# Interface changes in a minibinder against ribosomal protein uS8

The starting design is a 77-residue minibinder that lays one strand and one helix against bacterial small ribosomal subunit protein uS8. All structures and binding effects described here are computed, and none of these binders has been made or tested.

Target sequence: MIIDPIGDLLTRVRNAYLSRKIEVKVPYSKIKEDISKILKKNKYISDFEVVDEGNNKKSILLKLNDVRVTKYIPTLTRISKPGQRIYVGARDIKKSRNGHGIYIISTPKGVITGYEARSLNVGGELLCEVY

Starting design: VPEPPPEERYKKVMFVKKVDIREDRDVHFKIDLPDGKTYYILVRVRGGRVYVLYEDSEEARRVVERNLERLLRIVLQ

Here is the predicted structure of the unmutated complex.
Amino acid sequence: MIIDPIGDLLTRVRNAYLSRKIEVKVPYSKIKEDISKILKKNKYISDFEVVDEGNNKKSILLKLNDVRVTKYIPTLTRISKPGQRIYVGARDIKKSRNGHGIYIISTPKGVITGYEARSLNVGGELLCEVY
Amino acid sequence: VPEPPPEERYKKVMFVKKVDIREDRDVHFKIDLPDGKTYYILVRVRGGRVYVLYEDSEEARRVVERNLERLLRIVLQ
């Protein structure tokens, strides 16, 4: 049983990048798929697909960037943890000044980036930061 | 996400450090623990100084200390 599926996803992606792998497979969950969509849209991974493993089990296959070409390994940091969940309001997202990367936030409007959350005037749980 | 409490509820102030940031900032956080307890924390930058404001309880102080690095990374980036 995985207690923190988001943390597990981020760790597996980070380890795969550090090992110079071109892909990594994780057990499926909706939150992981939503995060994968954001990673792809923001070019932190090249692609992902949902793979049917049989017996009503699914996986997400994440296709990583070729670091030899990009010369860059993303940093993926868990913010909110099951032991201490961290939330911010929409107004407070606008006051952040990180200049790089993205925040991924779980909001009533879905799992979206910090920029999108500010635009929609919604706050939420700060899941992670990617840069 | 609930609105932050009125500012007068932040009875304690912790000075953290000086920074080279001229802009004033207030960032409100809500931190939930598994036992259902919720803590509201305000990170404030004024005059190049960083403060953390929180309620007057020992547990709130511990929550601030456990999370300080993560909160500062969000506020000071």

The binder's second strand pairs with a target strand, K30 and D32 forming backbone hydrogen bonds to target Y87 and R85. Binder F29, I31 and L71 gather around target I86. From the binder's helix, N67 hydrogen bonds to target Q84, and R70 to the backbone of target I79. At the binder's ends, V1 rests on target G123 and G124, and Q77 hydrogen bonds to target E129.

Each variant is compared with the working design, the best one so far. Residues belong to the binder unless marked as the target's.

## F29R and Q77N

Predicted binding is greatly reduced by F29R and Q77N, and no reliable pose emerges. In the working design, strand residue F29 covers target I86 and V88, while terminal Q77 reaches target E129. Arginine would put a charge on a hydrophobic patch, and asparagine has less reach than glutamine. Either could contribute to the loss.

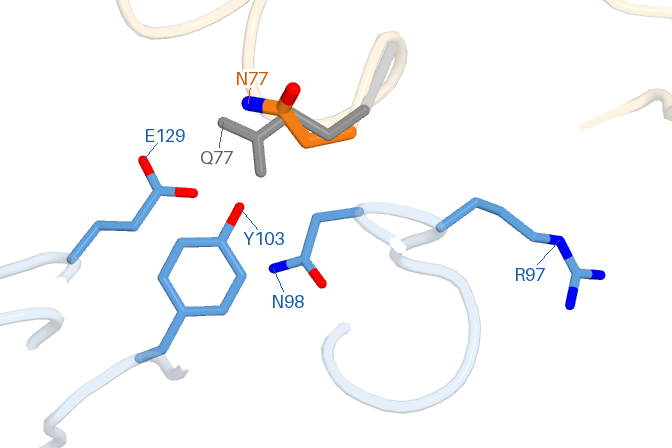
Q77N overlaid on the earlier pose, with the old side chain gray, the new one orange, and target R97, N98, Y103 and E129 blue. In every panel, a dashed line is a polar contact in that particular model; the discussion ignores those that don't recur across predictions.

## D26K, L33D and Q77N

Together, these changes are predicted to destabilize the complex severely, leaving its geometry uncertain. On the pairing strand, D26 only grazes target D92, whereas L33 lies against target Q84. Aspartate favors strands less than leucine and is costly to shield from water, which may matter here. Shortening Q77 could also disturb its bond to target E129.

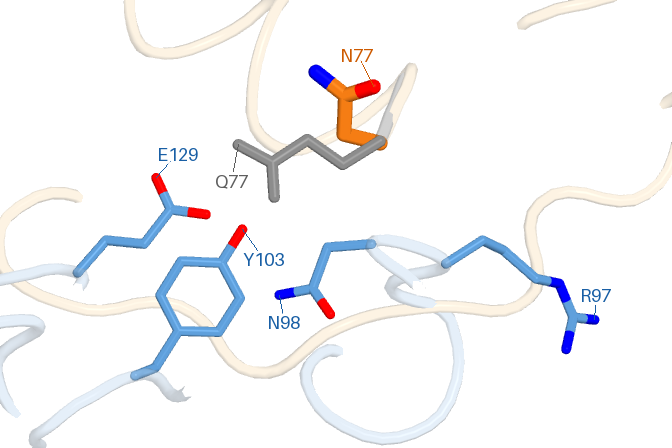
Q77N placed on the earlier pose, near target R97, Y103 and E129.

## V1W, E23W and N67W

With three new tryptophans, predicted binding is far weaker and the binder has no dependable placement. A bulky ring may fit poorly where V1 meets target G123 and G124, or where the small amide of N67 bonds to target Q84. Loop residue E23 has no steady target contact to lose.

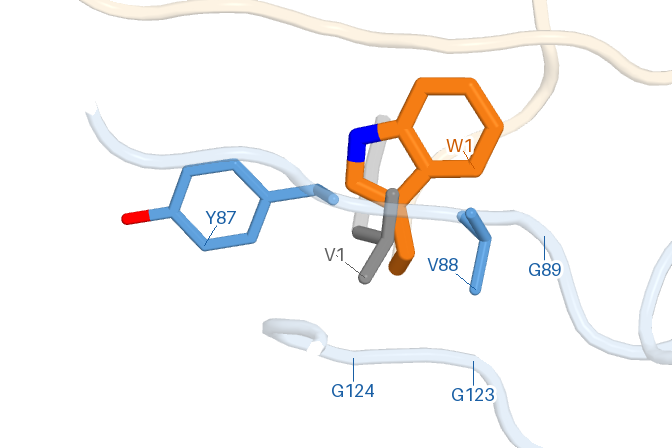
V1W beside target Y87, V88, G123 and G124.

## H28N and P34A

Predicted binding is improved by H28N and P34A, and this variant becomes the working design. N28 keeps the backbone hydrogen bond that histidine makes to target D92. Just past the strand, P34 merely rests against target G83, but A34 forms a backbone-to-backbone hydrogen bond with it. Alanine has the amide hydrogen that proline lacks, so it plausibly extends the strand pairing, although its effect is not isolated. Helix residue R66 loses contact with target Q84.

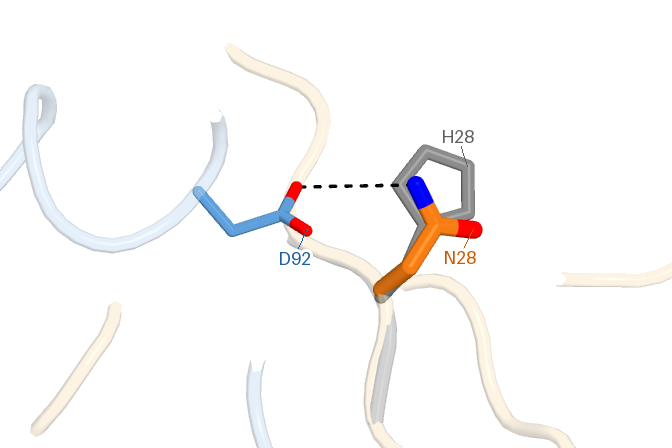
H28N next to target D92.

## K30M, D32R and L33A

These three strand changes are predicted to stabilize the complex and are carried forward. M30, like lysine, lies against target Y87 and pairs with its backbone. R32 keeps the backbone bond to target R85 but loses aspartate's contact with target Y87. A33 only brushes target G83 and Q84, giving up leucine's packing, and Q77 gains a backbone hydrogen bond to target K94. Uncharged methionine may suit the tyrosine ring better, but the contacts do not clearly explain the gain.

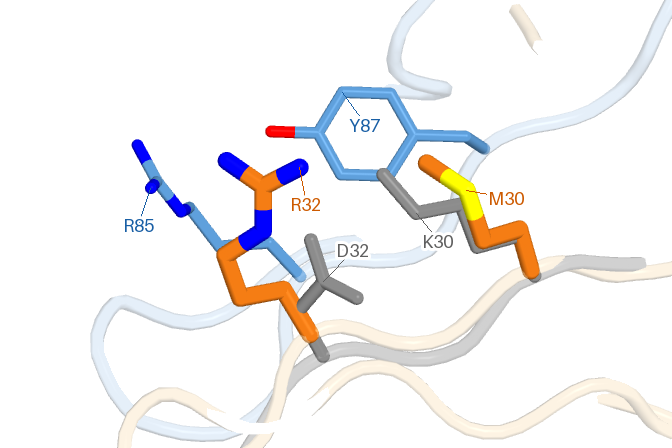
D32R and K30M with target R85 and Y87.

## V27F and F29N

Predicted binding is much weaker with V27F and F29N, and the pose is unresolved. In the working design's strand, V27 sits against target D92 and F29 against target I86 and V88. Small, polar asparagine probably cannot cover that hydrophobic surface, while phenylalanine at position 27 may be too large.

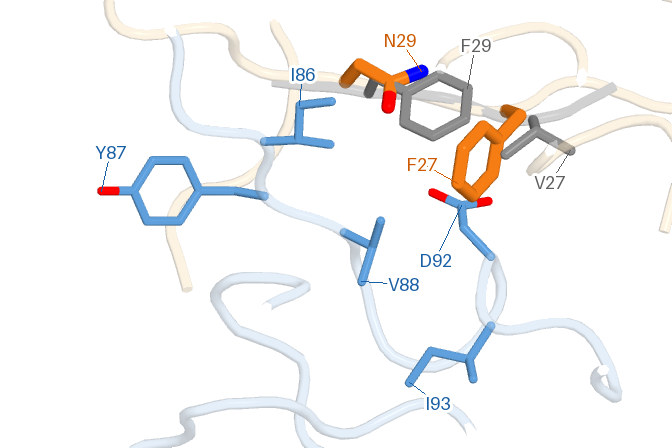
V27F and F29N among target I86, V88, D92 and I93.

## A33L and R66H

This pair sharply reduces predicted binding, with no trustworthy pose. In the working design, A33 lightly touches target G83 and Q84, and R66 is here modelled against target Q84. Leucine at position 33 is compatible with the earlier designs, so the cause may be the shorter histidine on the helix, or a poorer fit of leucine now that M30 and R32 are present.

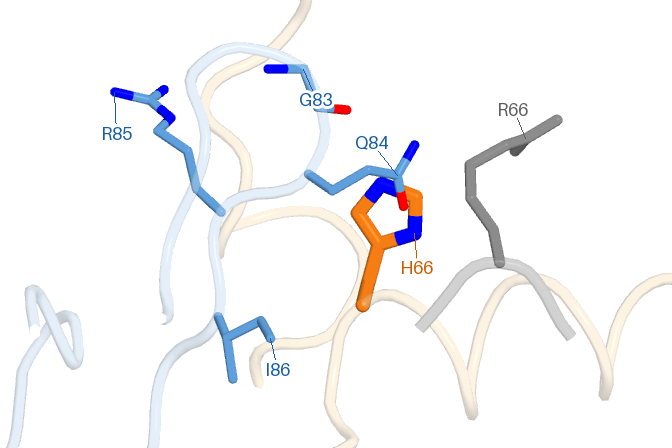
R66H superimposed on the earlier pose, with target G83, Q84, R85 and I86.

## K12G, N28Q and Q77N

Predicted binding is reduced in this variant, although it stays docked. Q28 retains the backbone bond to target D92. N77 exchanges glutamine's hydrogen bonds to target K94 and R97 for bonds to target E129 and the target K95 backbone, still lying against target R97. Q77N therefore need not abolish the pose. Position 12 has no steady target contact before or after, but glycine could loosen the binder's first strand.

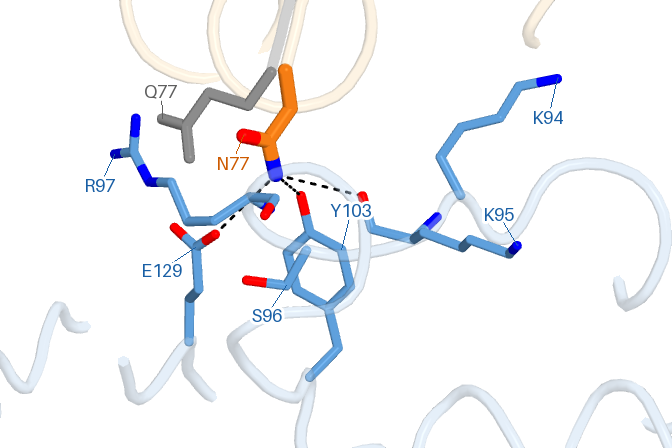
Q77N amid target K94, K95, R97 and E129.

## R25V, V27S and V63L

The complex is predicted to be strongly destabilized by these changes, and no clear pose remains. Removing R25 from beside target K94 should ease charge repulsion, but any such benefit is outweighed. Serine may weaken both the strand and the packing of V27 on target D92. Helix residue V63 only skims target Q84, so its contacts offer little explanation.

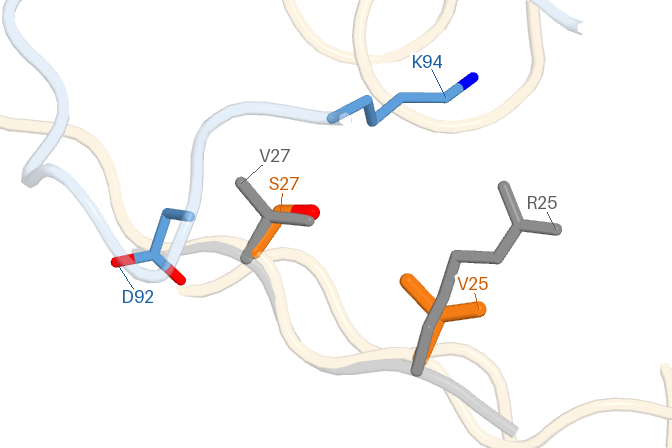
R25V and V27S laid over the earlier pose, near target D92 and K94.

## M14R and Y51F

Predicted binding is stronger with M14R and Y51F, and both enter the working design. These positions, on the first and fourth strands, make no persistent target contact in either form. Elsewhere, N28 gains a further hydrogen bond to target D92, and Q77 loses its backbone bond to target K94. The benefit is presumably indirect, perhaps acting through the binder's own fold.

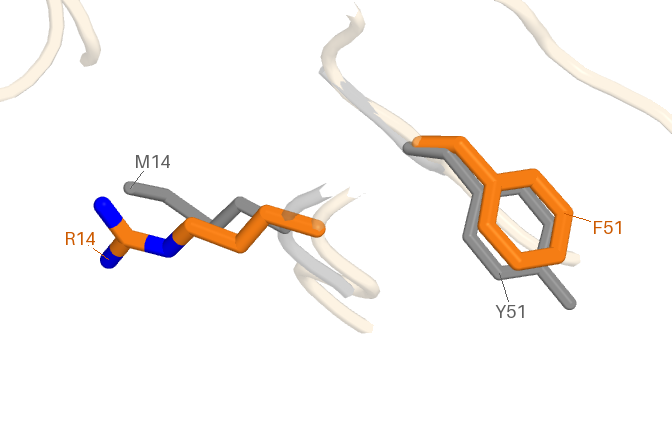
M14R and Y51F, with no target residue near enough to draw.

## Y10F, I31V and R32E

These changes leave predicted binding far weaker and the placement uncertain. Valine trims a carbon from I31, which fits against target Q84 and I86, and may leave a gap. R32E reverses the charge where the backbone pairs with target R85, though earlier designs dock with an acidic residue there. Loop residue Y10 has no lasting target contact.

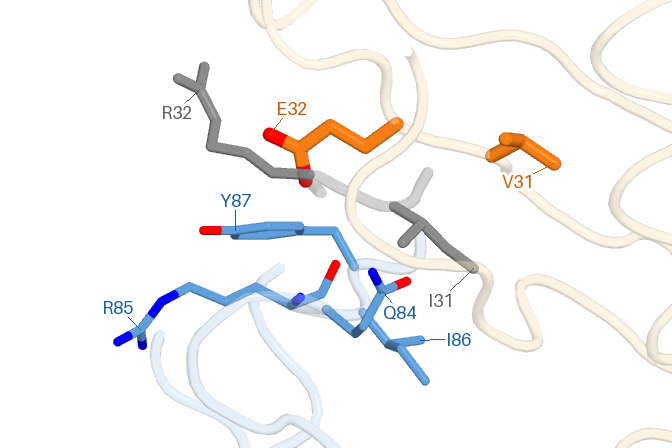
I31V and R32E on the earlier pose, alongside target Q84, R85, I86 and Y87.

## N28R and I31V

N28R with I31V is predicted to destabilize the complex greatly, giving no credible pose. Arginine might seem a good partner for target D92, but it may be too long to reproduce the hydrogen bonding of N28. The recurrence of I31V suggests that packing against target I86 is sensitive to size, without isolating that effect.

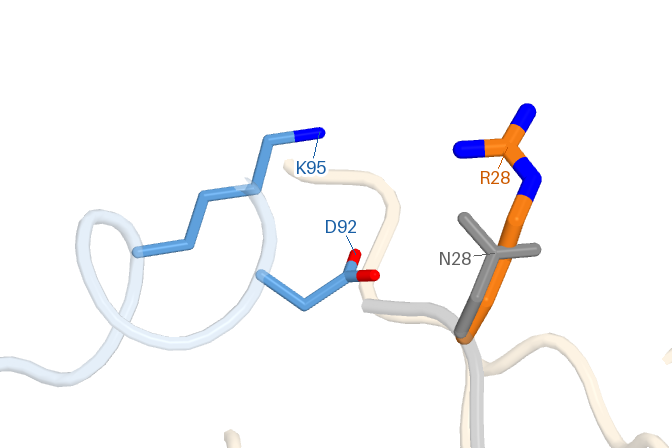
N28R overlaid on the earlier pose, near target D92 and K95.

## E23G and N67D

A large reduction in predicted binding follows E23G and N67D, and the pose becomes unreliable. N67 both touches and hydrogen bonds to target Q84. Aspartate has a similar shape, but adds a charge and cannot donate a side-chain hydrogen bond. Glycine at position 23, which has no steady target contact, could also make its loop too flexible.

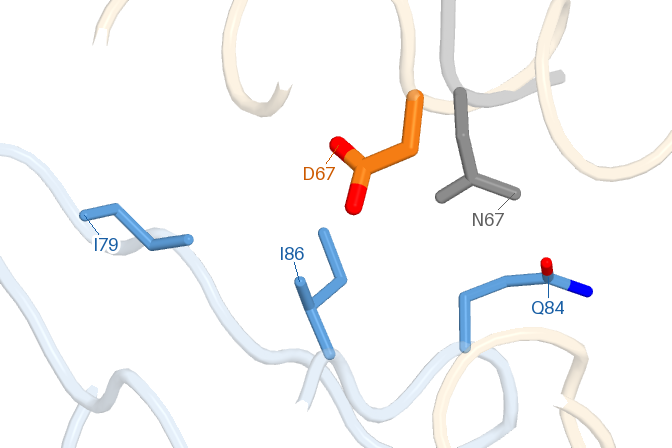
N67D set on the earlier pose, with target I79, Q84 and I86.

## M30K and R70A

Predicted binding is much weaker with M30K and R70A, and the binder shifts on the target. R70 lies along target I79 and K81 and bonds to the former's backbone, whereas A70 meets target Y87. K30 keeps its backbone bond to target Y87, adds one to target R85, and moves its packing to target Q84 and I86. V1 loses target Y87, G123 and G124. Since K30 is compatible with the starting pose, losing R70 is the likelier cause, despite its like charge near target K81.

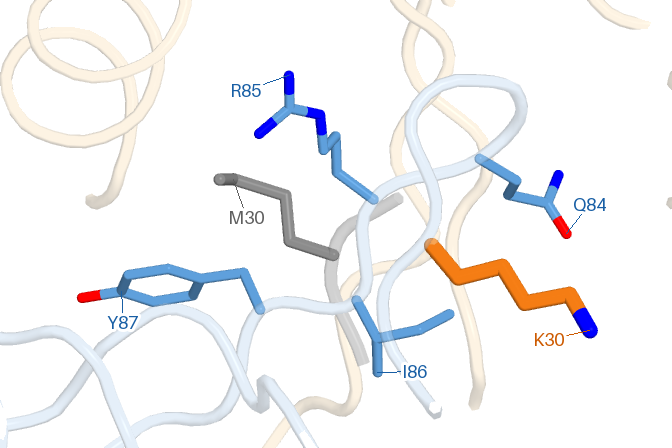
M30K with target Q84, R85, I86 and Y87.

## V1T and R32Y

This combination greatly reduces predicted binding. Y32 preserves the backbone bond to target R85 and adds packing against target R85 and Y87. The more polar T1, however, gives up valine's contacts with target Y87, V88, G123 and G124. N28 also loses a hydrogen bond to target D92, and N67 its packing on target Q84. These losses appear to outweigh anything the tyrosine adds.

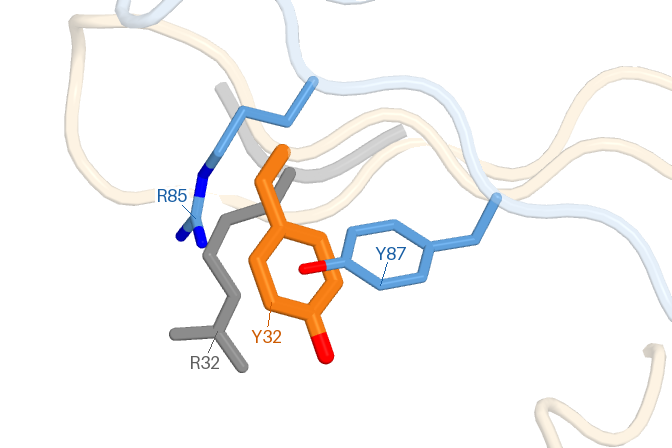
R32Y beside target R85 and Y87.

## N28K, I31L and R70E

Severe destabilization is predicted for this variant, which has no well-defined pose. Lysine may fail to match the bonding of N28 to target D92, and leucine branches differently from I31 against target Q84 and I86. Glutamate could attract target K81, but cannot donate the hydrogen bond that R70 gives the backbone of target I79.

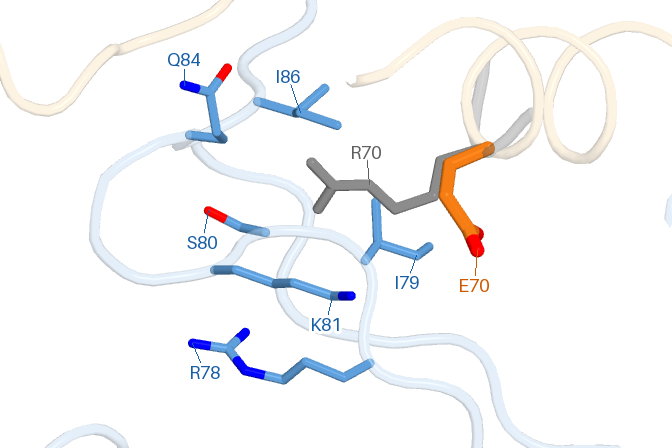
R70E mapped onto the earlier pose, near target R78, I79, S80 and K81.

## The resulting design and what the target favors

The best design carries M14R, H28N, K30M, D32R, L33A, P34A and Y51F. Its predicted binding is far stronger than that of the starting design, and its interface is modelled with confidence.

Final design: VPEPPPEERYKKVRFVKKVDIREDRDVNFMIRAADGKTYYILVRVRGGRVFVLYEDSEEARRVVERNLERLLRIVLQ

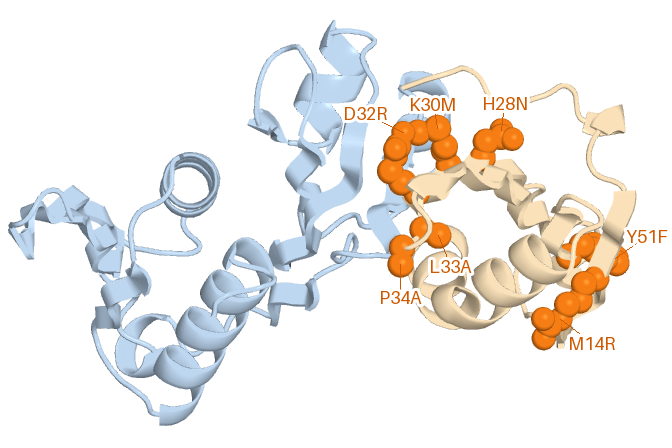
The whole final complex, with the target pale blue, the binder pale orange and side chains that differ from the start as orange spheres.

The predictions favor a binder strand whose backbone pairs with target Y87, R85 and G83 through positions 30, 32 and 34, with alanine rather than proline at 34. They also favor hydrophobic cover for target I86 and V88 from the cluster of F29, I31 and L71, with M30 against target Y87. Valines flank this core, V1 at target G123 and G124, and V27 at target D92.

The preferred polar contacts come from short amides, N28 at target D92 and N67 at target Q84, and from two longer side chains, R70 at the target I79 backbone and Q77 at target Y103 and E129.

The predictions argue against polar replacements for F29, smaller or differently branched residues at 31, charge or bulk at 67, and removal of V1, V27 or R70. Variants that simply place an opposite charge beside target D92 or K81 also fare poorly. Because every variant combines changes, these preferences for individual positions remain inferences.